Substitutions in an antibody Fv against a Microvirga protease inhibitor

The target is an AprI/Inh family metalloprotease inhibitor from Microvirga: MISKDDPGPPAPSAGPAHESPPGVFTAPKRASSFAGSWRATDSKGVSCTIHLSSVSSLDLYKASISKCASESLRNVNTWSFSPDRIVLFSRGSEIAQLSGTEASLRGTLGTSGLALTMTR

The starting Fv, numbered sequentially along each chain: VH: EVHLVESGGALVKPGGSLKLSCAASGFPIKNASMSWVRQTPDKRLEWVATIIGSGGRIYYPDSVKGQFTISRDNAKNTLYLQMSSLKSEDTAMYYCSISDSGVKDYWGQGTSVTVSS VL: DVLMTQTPLSLPVSLGDQASISCKSSQSLVDIDGGTFFEWYLQKPGQSPKLLVYKVSDRASGVPDRFSGSGSGTDFTLKISRVEAEDLGTYYCFQYNLSNQAFGGGTKLEIK

This is the structural model for those sequences.
Amino acid sequence: MISKDDPGPPAPSAGPAHESPPGVFTAPKRASSFAGSWRATDSKGVSCTIHLSSVSSLDLYKASISKCASESLRNVNTWSFSPDRIVLFSRGSEIAQLSGTEASLRGTLGTSGLALTMTR
Amino acid sequence: EVHLVESGGALVKPGGSLKLSCAASGFPIKNASMSWVRQTPDKRLEWVATIIGSGGRIYYPDSVKGQFTISRDNAKNTLYLQMSSLKSEDTAMYYCSISDSGVKDYWGQGTSVTVSS
Amino acid sequence: DVLMTQTPLSLPVSLGDQASISCKSSQSLVDIDGGTFFEWYLQKPGQSPKLLVYKVSDRASGVPDRFSGSGSGTDFTLKISRVEAEDLGTYYCFQYNLSNQAFGGGTKLEIK
């Protein structure tokens, strides 16, 4: 089932005679927009495959790791979504924060500060 | 060199309140998963509260929901457990623990809470 | 609610023996994405618990390779290939969904 993130265009406002601003309504991003398989690579070139699931356990979504050479990432098991960032966790400990698009995320590994990218 | 030191355990009467502290040193707690786990006299372990991440997501089992409140002060590197309406079933050794991303747990030595009339 | 049942409750051994401890959950711990949030802890006499194994089979830092975890679904096992004196104590299994975490009742590993 495909759900819409946005209940439709807002009602026209009582402002100027009135179209919305120039631009296009976009659906709000949702966690499911970021779900799927990603290649994660740190600044040392070490990479993992991260699967972000849209299956949740209360407030967090499940994740799994494969083909992983990174000591920092190999134990990621959950993630969270907000409109401005994604957070990766291992057993509740924060591993990384990332932001970007549904195809390209950038951020840092928590304790080391190394740059981290996720692409697909 | 990581140390967790629990304090605040006491003998209290039923219906009383108590605030436990867990001071952490050698490890910044702001991104860690931190928990309170209690061990009852029959040696069973029971998880009672968890706080995770920099955003402070909080989880309780139904058995203590509404009765216990976990919190932390990242500047003091200290975890707290506020307990209210205490019952004899809450008698236990209370441990604080930290999980880090390197998959090493750190546990304190515990602080003893006895609820008895 | 997930109930974790450990067997045996007490496991007497001689040093150097192989030991095997079972933990069964009342519900499958495998989810749609294949993750299994299952751990083993050891509490030595007079000490707090310590993590031995996470993700079913991965040893925590500093844990010797004589410890091995296995299992899936509802059935999990911890094996110790050659028991040493420092291995004595009570072993607990633990499942963790952050809102529904539960320990098993414990298995005491002790000298015959």

All structures here are models, so every effect on binding is a prediction rather than a measurement.

1. Q: What does VH A32V do in CDR-H1? A: It ranks worse than the start, which remains the working design. The alanine only grazes target G92 and S93, and the variant cannot be placed reliably. There may be no room for a branched side chain.

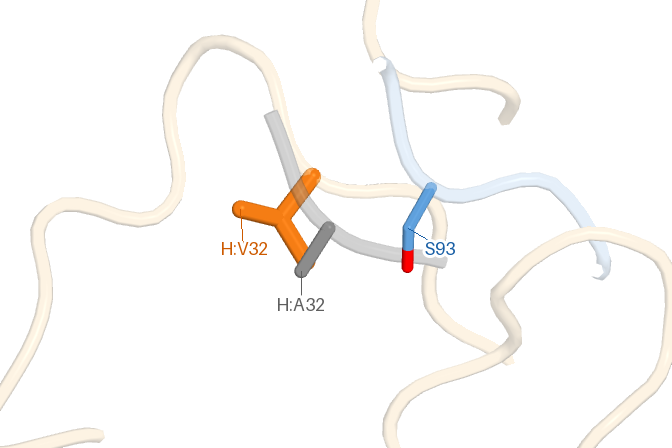
VH A32V overlaid on the earlier pose near target S93, with the old side chain gray, the new orange and the target blue. The close-ups each come from a single predicted structure, whose polar contacts are dashed; the text counts only contacts that most of the models share.

2. Q: How do VH N31Q, VH D100N and VL E39D fare together? A: They rank far worse and are dropped. Originally VH N31 hydrogen-bonds to target E94, backbone to backbone, VH D100 skims target S93, and VL E39 forms a salt bridge with target R91. A shorter acid might not reach that arginine, but without a trustworthy pose the cause stays open.

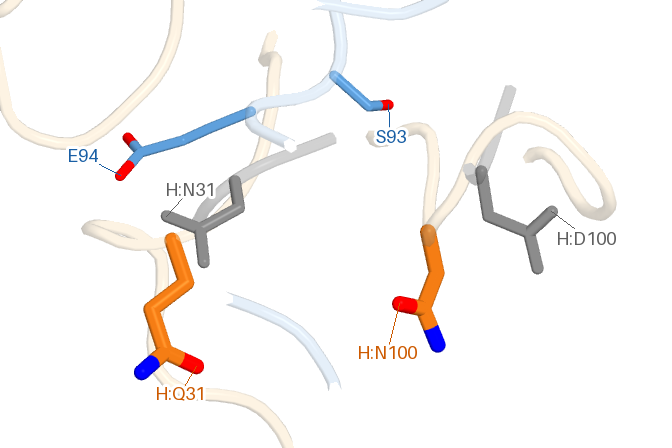
VH N31Q and D100N near target S93 and E94.

3. Q: What about VH Y59H, VH V103H and VL K55W? A: This set comes out far behind in the prediction. The original residues respectively touch target L58, rest on N75 and hydrogen-bond to the R74 backbone. No dependable pose emerges to show which replacement matters.

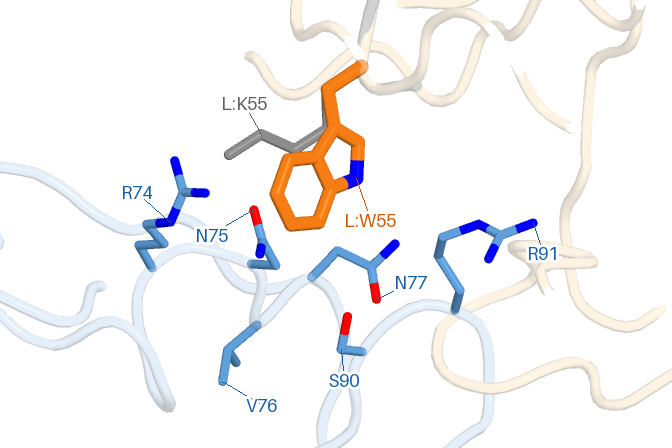
VL K55W overlaid on the earlier pose near target R74, N75 and N77.

4. Q: Suppose we combine VH N31T with VL F37W in CDR-L1? A: The pair is predicted to improve binding and enters the working design. Threonine preserves the contacts with target E94. Where phenylalanine meets only target N77, tryptophan also covers N75 and R91. Its broader ring plausibly helps, though neither substitution is tested alone.

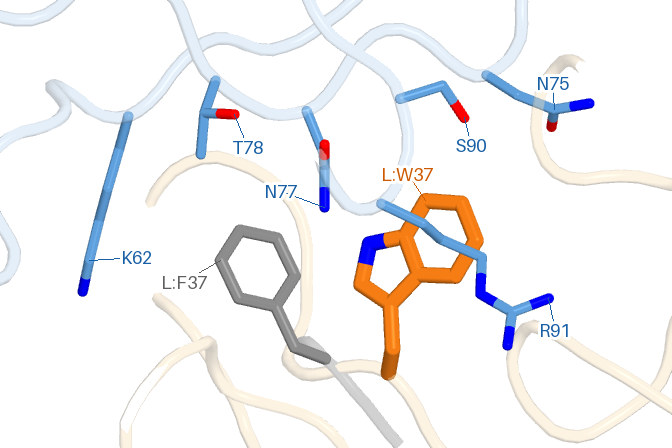
VL F37W among target N75, N77 and R91.

5. Q: What happens with VH S101L in CDR-H3? A: It ranks about the same and is not adopted. Serine lightly brushes several target residues, including I95, against which leucine settles. Meanwhile VH R57 loses contact with target D59, perhaps offsetting the hydrophobic gain.

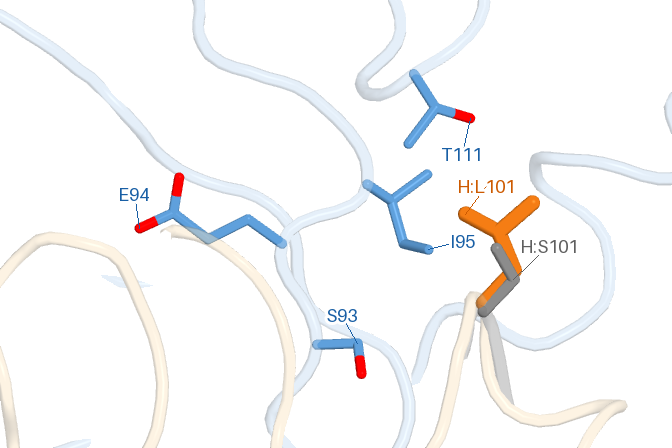
VH S101L beside target I95 and T111.

6. Q: And VH K104I, in the same loop? A: It is predicted to impair binding, so lysine stays. Neither residue touches the target consistently, yet VH S54 loses its backbone hydrogen bond to target E94. Any effect is probably indirect.

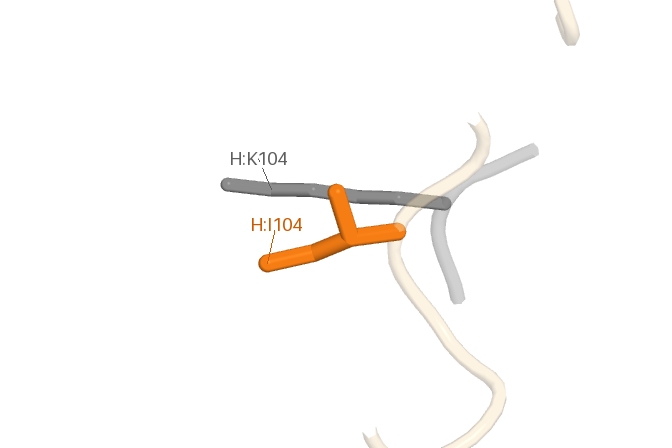
VH K104I, with no target residue close enough to draw.

7. Q: How does VL K55Y fare in CDR-L2? A: It ranks worse. The lysine hydrogen-bonds to target N75 but sits near the like-charged R74. Tyrosine removes that charge, lies against N75 and bonds to its backbone. However, VL W37 loses target N75, VH R57 loses D59, and VH Y59 shifts from L58 to D59. These rearrangements may outweigh the local relief.

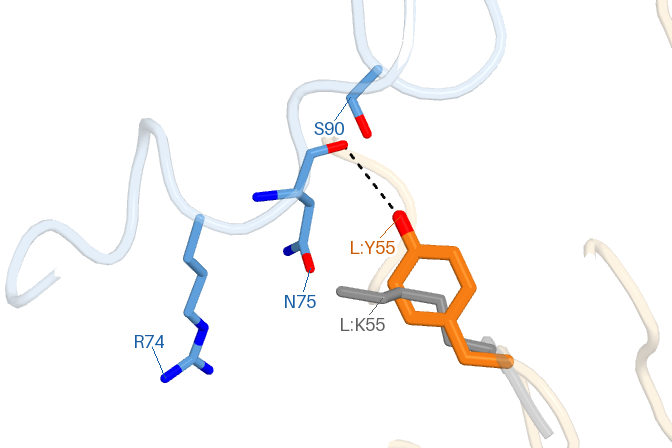
VL K55Y beside target R74 and N75.

8. Q: What follows from VH Y59F, VH S101R and framework substitution VL Y54L? A: The combination comes out behind in the prediction. Phenylalanine loosens the contact with target L58, leucine gives up the hydrogen bond to target R74, and arginine leans on target I95. Despite gains elsewhere, the VH S54 backbone bond to target E94 also disappears. Losing either tyrosine could contribute.

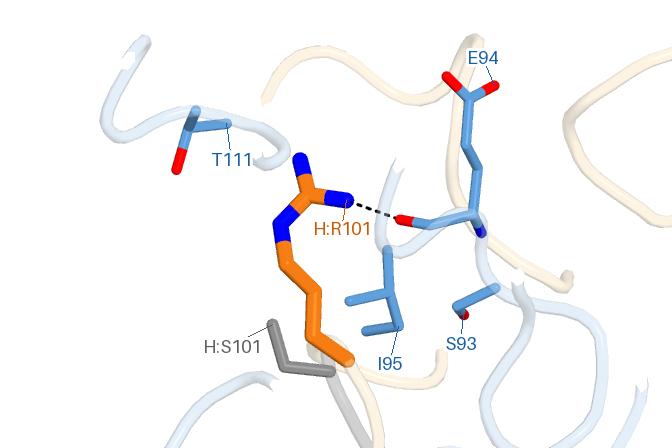
VH S101R near target S93, I95 and T111.

9. Q: Now consider VH R57Y in CDR-H2, VH S99N in CDR-H3 and VL D33L in CDR-L1: what results? A: This variant is predicted to bind better and becomes the working design. Tyrosine retains arginine's contacts with target D59 and L60. Asparagine keeps the backbone bond to target S93 and adds packing on R91. Leucine lies against target K62, A63 and S64, which aspartate scarcely reaches. Closer packing is a likely explanation, but the credit cannot be divided.

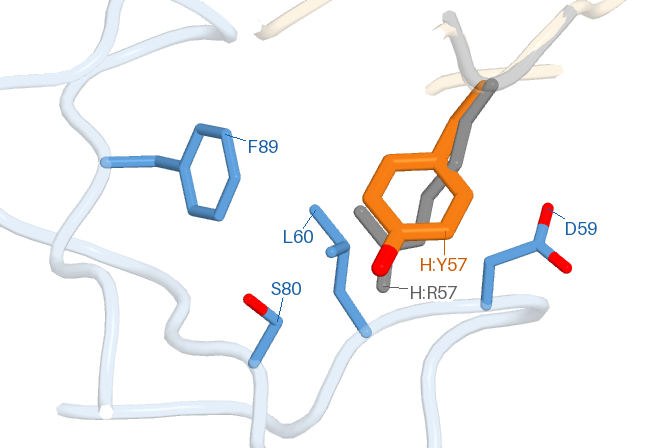
VH R57Y near target D59, L60 and F89.

10. Q: What if CDR-H3 takes VH N99G, S101G and G102L? A: The design ranks far worse, and the round is discarded. VH G99 keeps the bond to target S93 but loses the R91 packing. VH G101 lacks serine's backbone bond to target S90, while VH L102 reaches target S72. The new glycines may leave the loop too flexible.

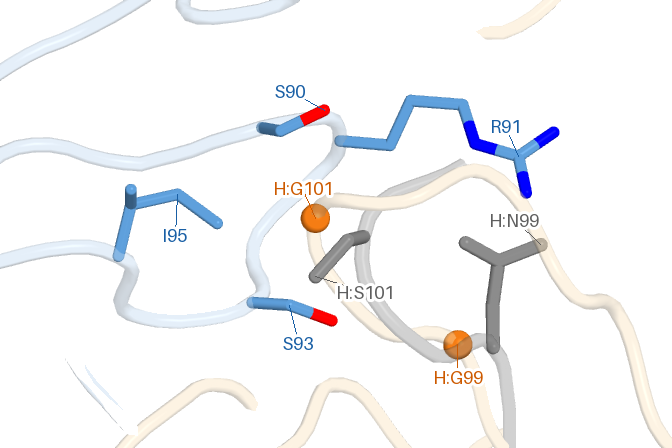
VH S101G and N99G near target S90, R91 and S93.

11. Q: How does VH Y59K perform in CDR-H2? A: It is predicted to bind far worse. Tyrosine now touches target L58 and D59 and hydrogen-bonds to the latter. Lysine keeps only L58, forming no salt bridge with the nearby acid, and VL L98 loses target S57 and L58. The ring and hydroxyl appear to suit this loop better than a positive charge.

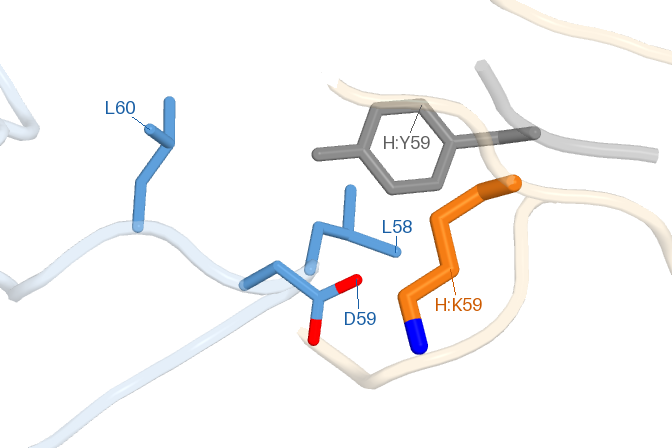
VH Y59K beside target L58, D59 and L60.

12. Q: What comes of VH S33A, VL W37M and VL Y54K? A: Together they rank worse. Alanine keeps serine's packing on target G92 and S93 and adds a backbone bond to S93. Methionine, like tryptophan here, touches target N77. Lysine replaces a glancing tyrosine contact with positive charge near target R74. Repulsion may contribute, as may VL L98 slipping off target S57 and L58.

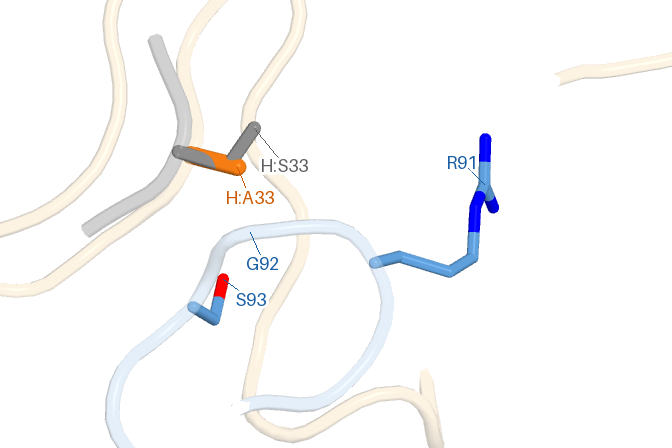
VH S33A beside target R91, G92 and S93.

13. Q: What does VH G55A do in CDR-H2? A: It comes out ahead in the prediction and joins the working design. Both residues merely graze target E94, so contacts do not explain the gain. Alanine might steady the loop by restricting its backbone.

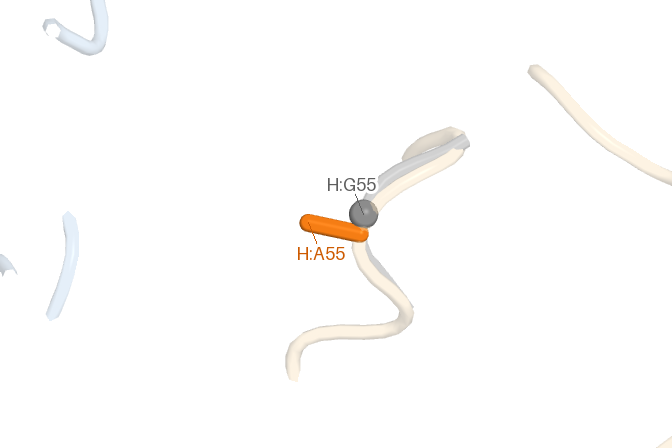
VH G55A, with no target residue close enough to draw.

14. Q: How about VH N99D with VH G102R? A: The pair is predicted to impair binding and is set aside. Aspartate keeps asparagine's contacts and adds a salt bridge to target R91. Glycine skirts target S90 and R91, whereas arginine only brushes T111. VH S101 loses its backbone bond to target S93, although VH S33 gains one. A new salt bridge does not guarantee a better rank.

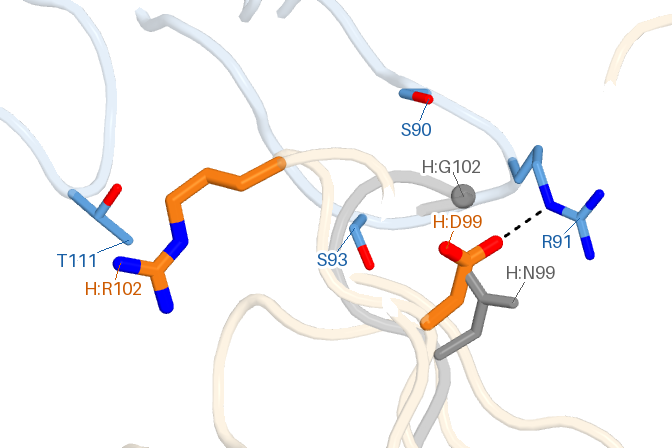
VH N99D and G102R near target R91, S93 and T111.

15. Q: Where does VH S101I land? A: It ranks worse, so serine stays. The backbone bond to target S93 vanishes and isoleucine finds no lasting contact, though VH S33 gains bonds to target R91 and S93. Since leucine was neutral in an earlier design, branching near the backbone or the changed surroundings may matter more than hydrophobicity.

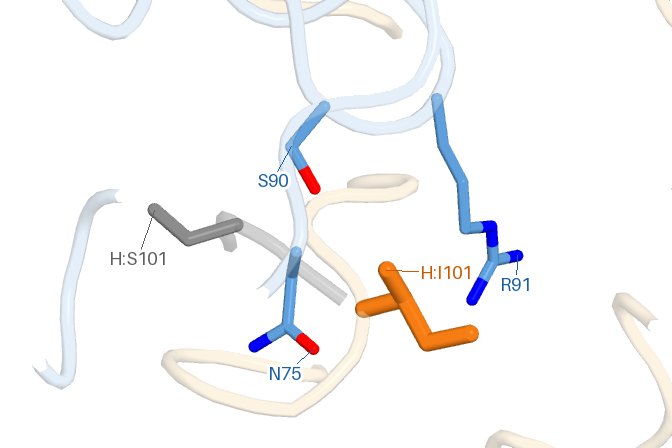
VH S101I near target N75, S90 and R91, with the old binder overlaid on the new pose.

The best design comes from round 13 and ranks far better than the start, with a confidently modeled interface. It carries VH N31T, G55A, R57Y and S99N, plus VL D33L and F37W.

Its sequence: VH: EVHLVESGGALVKPGGSLKLSCAASGFPIKTASMSWVRQTPDKRLEWVATIIGSAGYIYYPDSVKGQFTISRDNAKNTLYLQMSSLKSEDTAMYYCSINDSGVKDYWGQGTSVTVSS VL: DVLMTQTPLSLPVSLGDQASISCKSSQSLVDILGGTWFEWYLQKPGQSPKLLVYKVSDRASGVPDRFSGSGSGTDFTLKISRVEAEDLGTYYCFQYNLSNQAFGGGTKLEIK

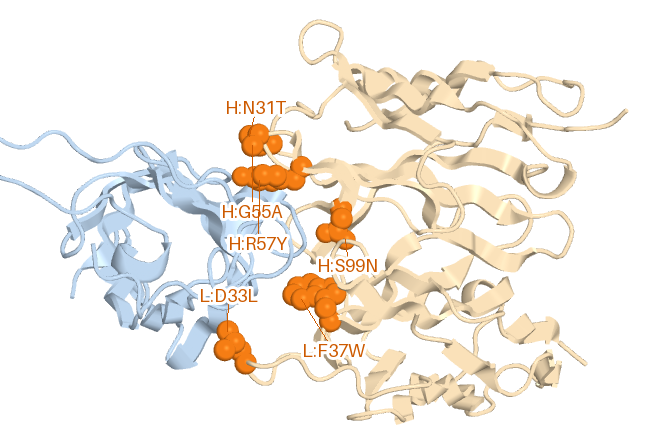
The final complex, with the target pale blue, the binder pale orange and substituted side chains as orange spheres.

What does this target want? The predictions favor surrounding its R91 with an acid at VL 39, aromatic rings at VL 37 and 96, and asparagine at VH 99. Target S93 and E94 take backbone hydrogen bonds from VH T31, S54, N99 and S101. The target loop from S57 to L60 suits tyrosines at VH 57 and 59 and leucine at VL 98. Around target K62, the best design places hydrophobic VL I32 and L33 beside acidic VL D31, while VL Y54 and D58 engage target R74. Several of these preferences rest on combined substitutions or untested modeled contacts.

Single substitutions favor alanine at VH 55 and argue against valine at VH 32, lysine at VH 59, isoleucine at VH 101 or 104, and tyrosine at VL 55. More tentatively, the predictions discourage bulk at VH 102 and extra positive charge near target R74.